# A nanobody against a GAF domain-containing protein from Boseongicola

The target is a GAF domain-containing protein from unclassified Boseongicola. Residues are numbered sequentially along each chain.

Target: MDELLDDFGALHTAAPEELFRHLEDMCRALVGVKLFTCSRFHLAARTAERVYTSDEEAYPLTGLKEIVPNRWTDIVLDRRVPFLAESIEELRDVFPDHEKIEALGLGAVINLPVHDRNRFLGTINLLHVNGHYSEGSLPPLRRVCRPAAIAFQIQTSCADHGQISS

Starting nanobody, the first template: EVQLVESGGGLVQPGGSLRLSCAASGRTSSIFLTGWFRQAPGKGRELVASINSRGDRTYYPDSVEGRFTISRDNAKRMVYLQMNSLRAEDTAVYYCAALALDENYELRQYWGQGTQVTVSS

Modelled complex:
Amino acid sequence: MDELLDDFGALHTAAPEELFRHLEDMCRALVGVKLFTCSRFHLAARTAERVYTSDEEAYPLTGLKEIVPNRWTDIVLDRRVPFLAESIEELRDVFPDHEKIEALGLGAVINLPVHDRNRFLGTINLLHVNGHYSEGSLPPLRRVCRPAAIAFQIQTSCADHGQISS
Amino acid sequence: EVQLVESGGGLVQPGGSLRLSCAASGRTSSIFLTGWFRQAPGKGRELVASINSRGDRTYYPDSVEGRFTISRDNAKRMVYLQMNSLRAEDTAVYYCAALALDENYELRQYWGQGTQVTVSS
Repeated sequence: MDELLDDFGALHTAAPEELFRHLEDMCRALVGVKLFTCSRFHLAARTAERVYTSDEEAYPLTGLKEIVPNRWTDIVLDRRVPFLAESIEELRDVFPDHEKIEALGLGAVINLPVHDRNRFLGTINLLHVNGHYSEGSLPPLRRVCRPAAIAFQIQTSCADHGQISS
Repeated sequence: EVQLVESGGGLVQPGGSLRLSCAASGRTSSIFLTGWFRQAPGKGRELVASINSRGDRTYYPDSVEGRFTISRDNAKRMVYLQMNSLRAEDTAVYYCAALALDENYELRQYWGQGTQVTVSS
């Protein structure tokens, strides 16, 4: 835990949603975002959960879901490399919800792995219209990694205390 | 950059009350935590209350819990500290401080100049 966070009592006062909202604003300013979500990963338990969404109706917060190994998990979880899809065609074999994504007018995806040293924390997920993201979209997003790690560390600490304030 | 200005300090009798105010200006939308700290003569600076940007989560150390209340008015960009049942040991310089993400997306703290609170009979 960052010492500045401890000095301000962040474990008790920081609302994880506020930190994730700042991340959404950052990503929107850097590369543009139409749908933004954040997922926390529990690799030992092989589960993940959505902990933040910019669209509660289309993509509500979820409980724990099983991680099923595939091409995406090799890239994002094992290699810790951003996943980039420039169009909906690139999602069909990795995203079971690709039809829902397409119905929302979306097709381009960036999934940013977030980790602290050797511990995988979660992903920051950016979606936009077909063709919006490219390899050139990735370098500006490098600045998101540290504040994202802070947000996930606060989220994990709140969950470990068995208390989530609203 | 964020600027913080405290006010409301002064001399008060034991058992009395005082309300401190902290006015924020600048890039205040980047603040996610605001706190009140105090520093008594010859002692280190200590947190006495903190509050998140929405105002719905607060924290107090045991030494002041039940006596001090932090609150905020986001329309006025103000954070307040209500201090009740004041004791001589509450005598200190009180600082408003904010924790925010700067333009390089790094954690940064911002501090006011401080306001003196003296509890004396």

Every structure and every verdict on binding below was computed, not measured at the bench.

## The three loops on the target's helices

F32I + N52D + R57G + L101E on the target: predicted strong impairment. The template was kept. In it, F32 in CDR1 packed on the target's L5 and L19, while R57 in CDR2 lay against T13 and A15 and hydrogen-bonded to the backbone of A14. N52 made only light contact and L101, in CDR3, none that lasted. The variant gave no pose reliable enough to read. Glycine has no side chain to replace what R57 did, which may have contributed, but the four swaps cannot be separated.

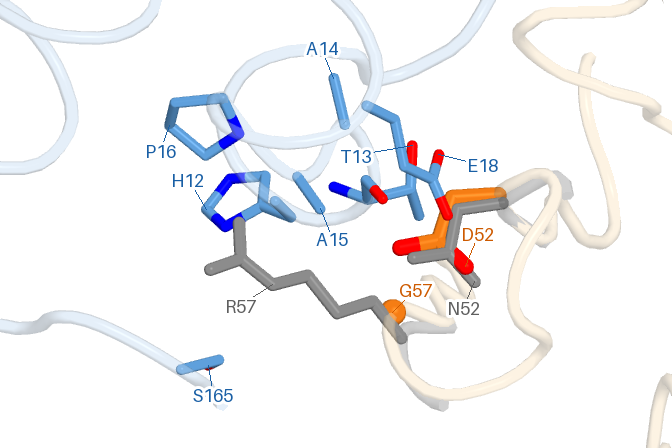
Close-up of R57G and N52D laid onto the earlier design's pose, old side chains gray, new ones orange and target residues blue, including T13, A14, A15 and E18. Here and below, any dashes link polar atoms that lie close in one sampled model; the description keeps to bonds found in a majority of the models.

The S29R + S30R + Y105P + L107H variant was a predicted drop, binding the target much worse, so the template stood. The two CDR1 serines had done little, S29 only grazing the target's H22. In CDR3, Y105 had packed on M26, and L107 on D2, L5 and I150. No trustworthy placement came back for the variant. Losing the tyrosine's aromatic ring and the leucine's greasy side chain together probably hurt, though the added arginines may have too.

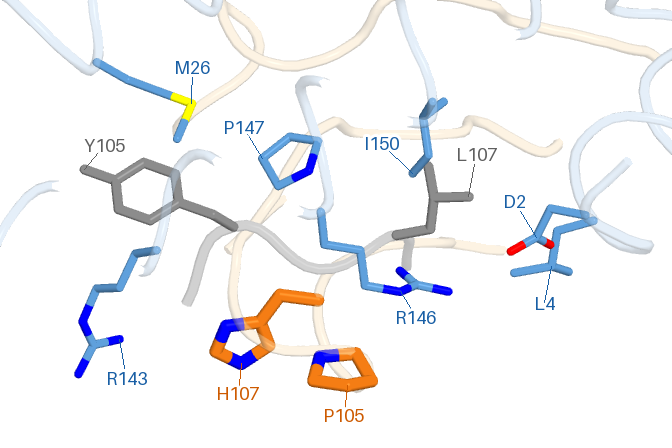
Close-up of L107H and Y105P laid onto the earlier design's pose, with the target's D2, L4, M26, P147 and I150 among the residues drawn.

With Y59G + A97Q + L101I + Y105I in the binder, predicted affinity for the target fell sharply. The template did not change. Y59 in CDR2 had packed on the target's H12, A97 in CDR3 on F8, and Y105 on M26; L101 had no steady partner. The variant's pose was too uncertain to show what replaced them. Two aromatic side chains were lost at once, a plausible but unisolated cause.

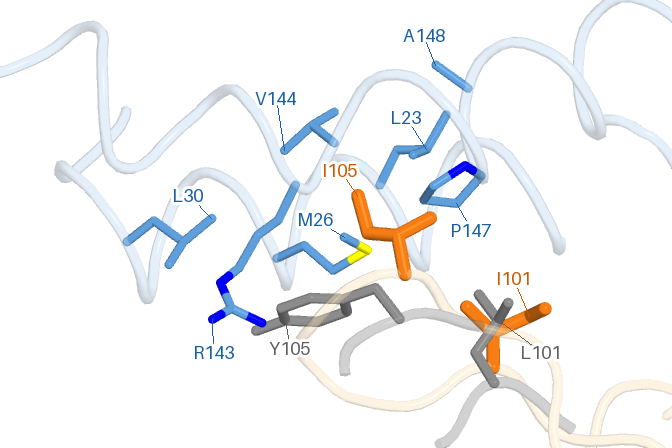
Close-up of Y105I and L101I laid onto the earlier design's pose, with the target's M26, R143 and P147 among the residues drawn.

The binder carrying S29L + F32R + S53R + R57K was predicted to underperform the template by a wide margin, and was set aside. Before the swaps, F32 sat on the target's L5 and L19, S53 in CDR2 hydrogen-bonded to E18, and R57 held T13, A15 and the backbone of A14. Again the new contacts could not be read with confidence. Putting a charged arginine where F32 had met two leucines looks unfavorable, but the other swaps may share the blame.

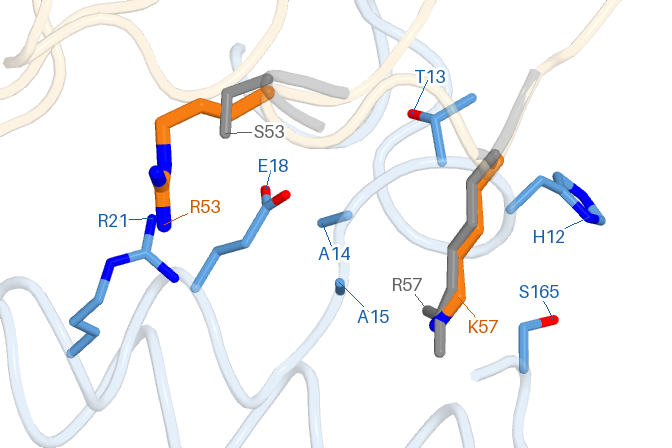
Close-up of R57K and S53R laid onto the earlier design's pose, with the target's T13, A14, A15, E18 and R21 among the residues drawn.

## Position 33 and the end of CDR3

L33M on the target: predicted improvement, and the variant became the new template. L33, in CDR1, had packed on the target's F8, A10, T13 and A14; M33 packed on A15 and E18 instead, as the whole pose shifted. F32 exchanged L5 for E18 and H22, while L47 and S50 lost their contacts with F8. Methionine is also hydrophobic but more flexible, which may have helped it settle in the new pose.

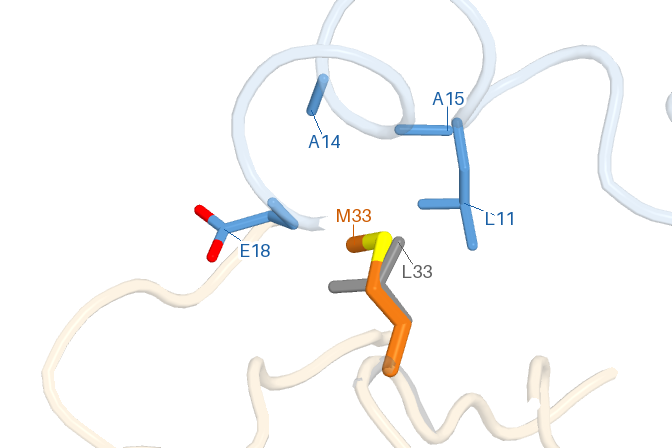
Close-up of L33M, the old binder laid onto the new pose, with the target's L11, A14, A15 and E18.

The Q109R variant was a predicted drop, binding the target worse, and the M33 template was retained. Q109, near the end of CDR3, had packed on the target's F8. R109 kept that contact, added L4 and formed a salt bridge with D7. The pose shifted, however, and M33 left A15 and E18 for F8 and A10. The new charge pair apparently did not make up for this rearrangement.

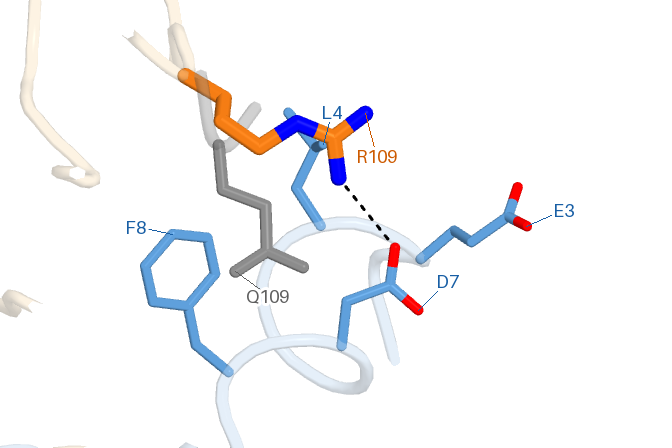
Close-up of Q109R with the target's E3, L4, D7 and F8.

With N52S + R57K + L101E + Q109R in the binder, predicted affinity for the target fell sharply, and the template stayed. In the shifted pose, N52 had packed on and hydrogen-bonded to the target's E18, R57 had paired with E17, and L101 had packed on L19 and P147. The variant produced no dependable pose. Glutamate is a poor match for the hydrophobic surroundings of L101, a likely but unproven contributor.

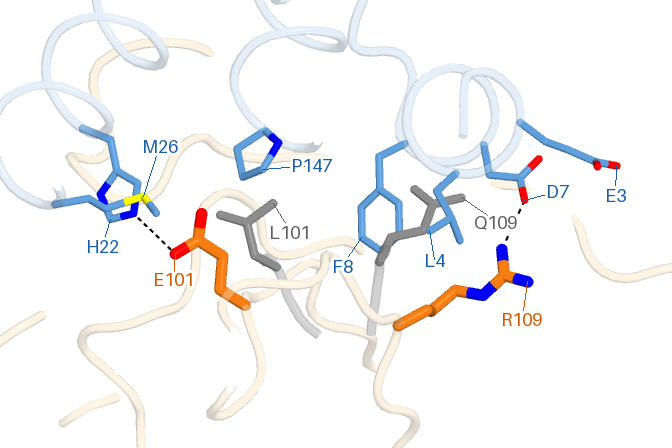
Close-up of Q109R and L101E, with the target's D7, F8, H22, M26 and P147 among the residues drawn.

The binder carrying M33L + S50Y + S53G + Q109R was predicted to outperform the template by a wide margin, and it replaced the template. L33 now packed on the target's L11. Y50, in CDR2, covered L11 and A14 where S50 had reached only L11, and R109 kept F8 while pairing with both E3 and D7. Position 53 touched nothing steadily before or after. A larger aromatic at 50 and a positive charge facing two acids both make sense, but the gain belongs to the set: Q109R alone had lowered the prediction in the previous template.

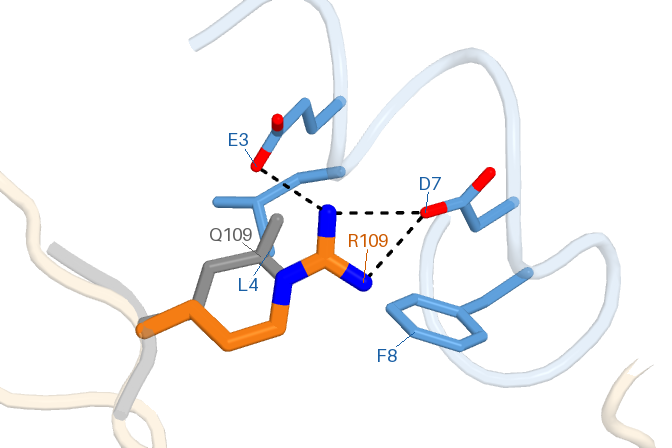
Close-up of Q109R with the target's E3, L4, D7 and F8.

## Positions 33 and 101 with their neighbors

L101F on the target: predicted strong impairment, so the template carried on. L101 had packed on the target's L19, H22 and P147, and F101 touched the same three. Elsewhere, L33 lost L11 and R109 lost F8. The bulkier ring may have disturbed those neighbors even though its own contacts survived.

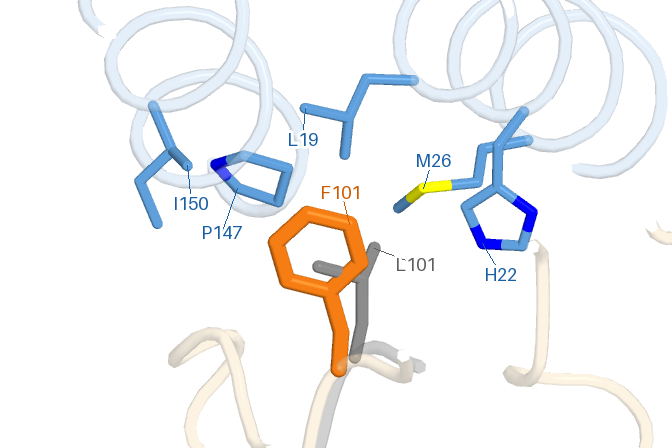
Close-up of L101F with the target's L19, H22, M26, P147 and I150.

The L33F variant was a predicted drop, binding the target much worse; L33 stayed. Leucine had packed on the target's L11, and phenylalanine packed on L11, F8 and E18. More contact came with a much poorer prediction, so the contacts do not explain the result.

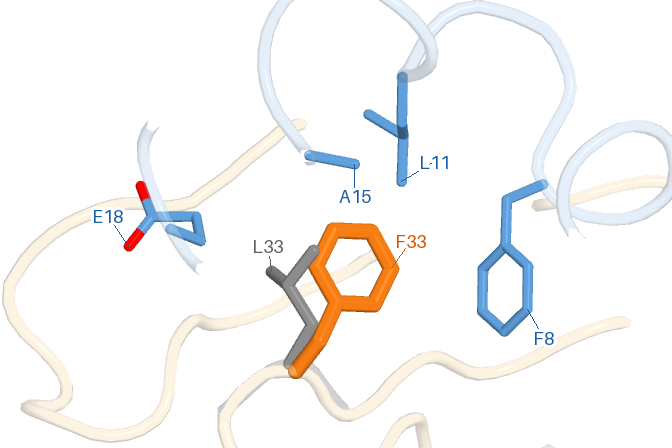
Close-up of L33F with the target's F8, L11, A15 and E18.

With R57T + Y59F + L99K + R109S in the binder, predicted affinity for the target fell, and the template was unchanged. R57 had paired with the target's E17 and E18, and R109 with E3 and D7; T57 and S109 made only slight contact. Y59 lost A10 on becoming phenylalanine, and K99 traded L11 for F8. Removing two positive charges that faced acids is a reasonable explanation, although the swaps were not tested apart.

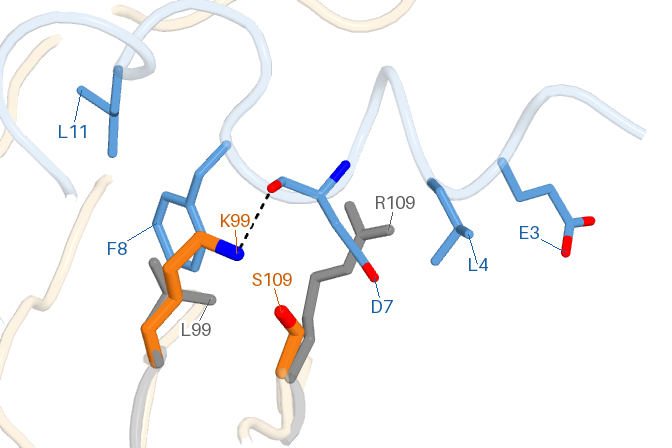
Close-up of R109S and L99K with the target's E3, L4, D7, F8 and L11.

The binder carrying F32Y + Y50F + Y59K + L101A was predicted to underperform the template, which was kept. Y32 gained a hydrogen bond to the target's D25 and contact with R21, but gave up E18 and L19. F50 still covered L11 and A14, K59 barely met A14, and A101 only brushed H22. The pose also shifted, costing N52 its hydrogen bond to E18. The small alanine left much less hydrophobic contact at 101, one probable factor among several.

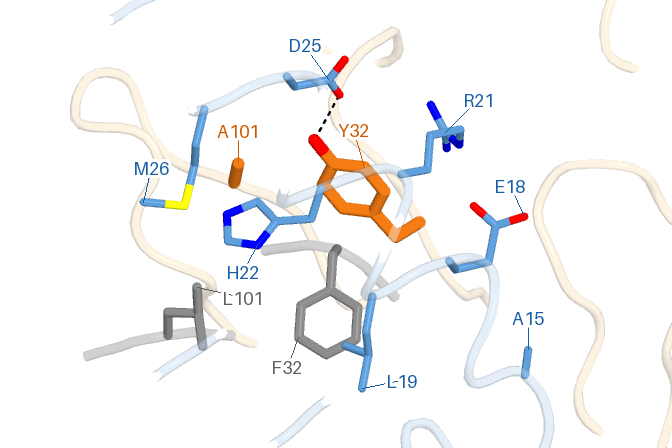
Close-up of F32Y and L101A, with the target's E18, L19, R21, H22 and D25 among the residues drawn.

L101N on the target: predicted strong impairment, with the template again retained. The leucine's packing on the target's L19, H22 and P147 was replaced by an arrangement too uncertain to interpret. Here the swap stood alone, and a polar side chain probably suited that largely hydrophobic spot poorly.

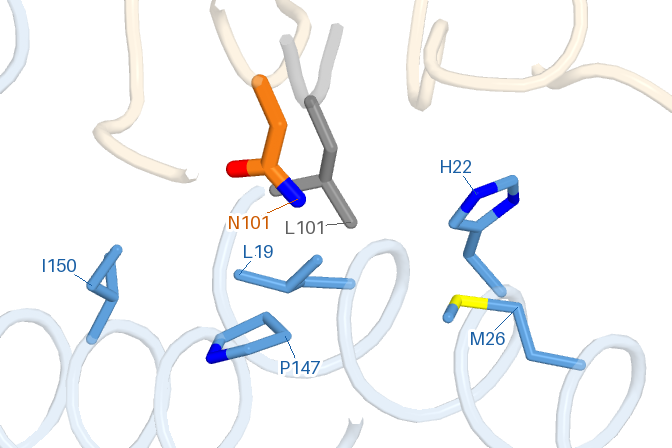
Close-up of L101N laid onto the earlier design's pose, with the target's L19, H22, M26, P147 and I150.

The L33V variant was a predicted drop, binding the target much worse, and was not carried forward. V33 kept L33's contact with the target's L11 and added E18. As with phenylalanine, the listed contacts give no reason for the loss.

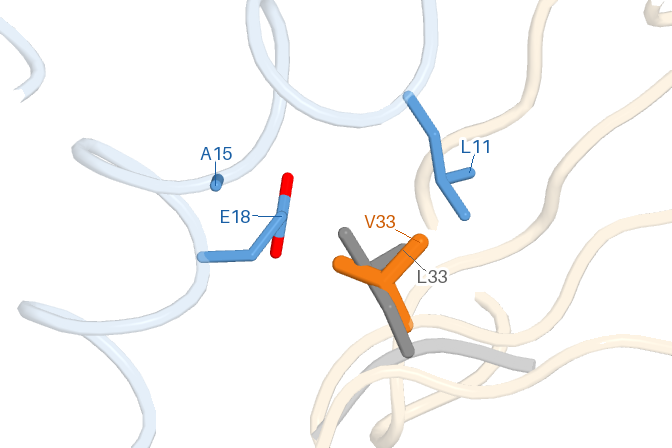
Close-up of L33V with the target's L11, A15 and E18.

With S29Q + I31L + L33S + L101A in the binder, predicted affinity for the target fell sharply; the template remained. S29 and I31 had only skimmed the target's H22, whereas L33 held L11 and L101 held L19, H22 and P147. No pose could be trusted for the variant. Shrinking two hydrophobic side chains together probably mattered more than the changes at the margin.

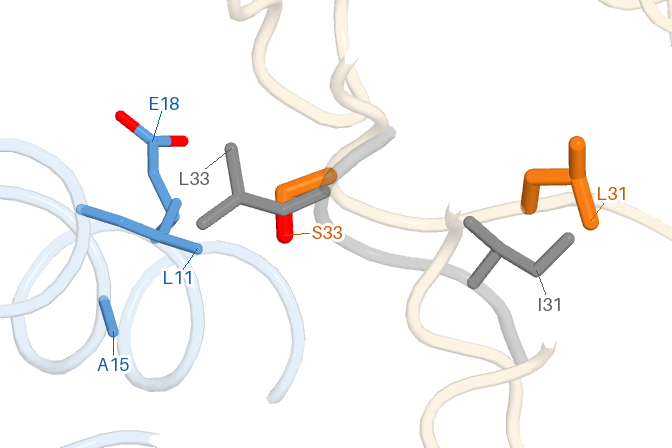
Close-up of L33S and I31L laid onto the earlier design's pose, with the target's L11, A15 and E18.

## From CDR1 across to the R146 edge

The binder carrying F32D + L33F + Y59F + Y105S was predicted to match the template, roughly, and did not displace it. It did so in a different pose: D32 formed a salt bridge with the target's R79, F59 packed on N70, and F33 and S105 had no steady partner. The template's F32 had packed on E18, L19 and H22, and its Y105 on M26, R143 and P147. Because the binder had moved, this result says little about those positions at the original site.

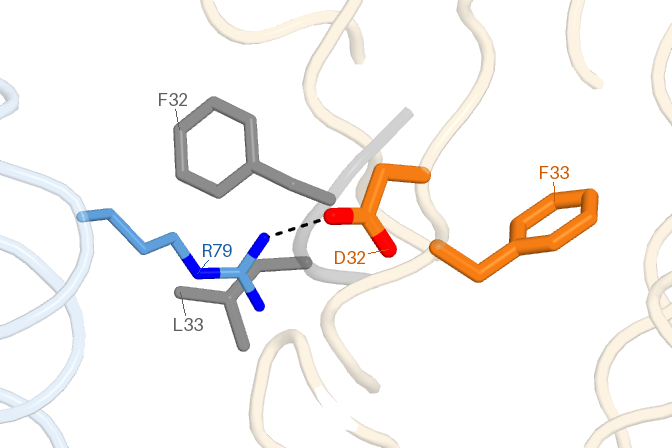
Close-up of F32D and L33F, the old binder laid onto the new pose, with the target's R79.

The E106R variant was a predicted wash, with no clear gain or loss, and the template was kept. E106, in CDR3, had packed on and paired with the target's R146; R106 placed like charge near it instead. That exchange should be unfavorable, so the contacts do not explain the even result.

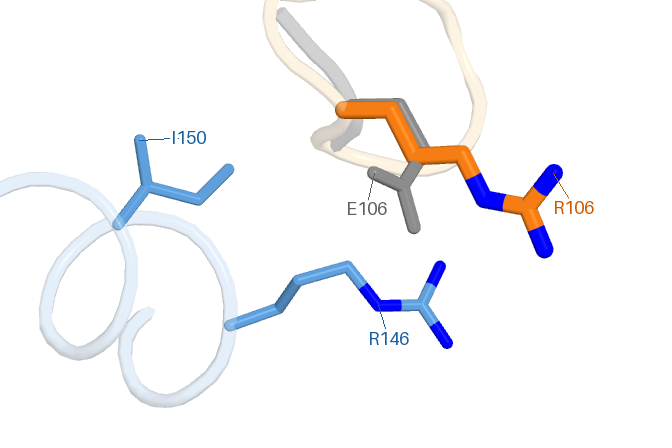
Close-up of E106R with the target's R146 and I150.

The best design overall was therefore the one carrying L33, Y50, G53 and R109, predicted to bind far better than the start, with moderate confidence in its interface.

Final nanobody: EVQLVESGGGLVQPGGSLRLSCAASGRTSSIFLTGWFRQAPGKGRELVAYINGRGDRTYYPDSVEGRFTISRDNAKRMVYLQMNSLRAEDTAVYYCAALALDENYELRRYWGQGTQVTVSS

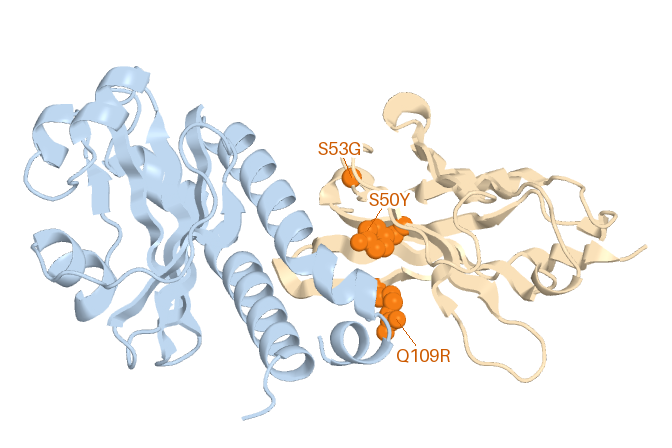
The whole final complex, target pale blue and binder pale orange, with the side chains that differ from the start as orange spheres.

## What this target wants from a binder

The predictions favored a hydrophobic center flanked by well-placed charges. Position 101 carried the clearest lesson: leucine suited the target's L19, H22 and P147, while phenylalanine and asparagine each failed alone. Alanine, isoleucine and glutamate appeared only in losing combinations.

Position 33 depended on context. Methionine helped the starting design, but leucine belonged to the best one, where phenylalanine and valine each sharply lowered the prediction. Contact alone was a poor guide there.

At 50, a large aromatic over L11 and A14 looked favorable, though tyrosine was never isolated. At 109, arginine facing E3 and D7 belonged to the best design, yet it hurt when introduced alone earlier; its value seems to depend on the surrounding pose. Arginine at 57, facing E17 and E18, is worth keeping as a precaution, since every replacement sat in a losing group.

Aromatics at 32 and 105 fit the hydrophobic parts of the site, but their swaps were always combined, and one such group matched the best design from another pose. Position 106 appeared tolerant of charge reversal. The predictions advise against polar or bulkier replacements at 101, and against judging any swap by its number of contacts alone.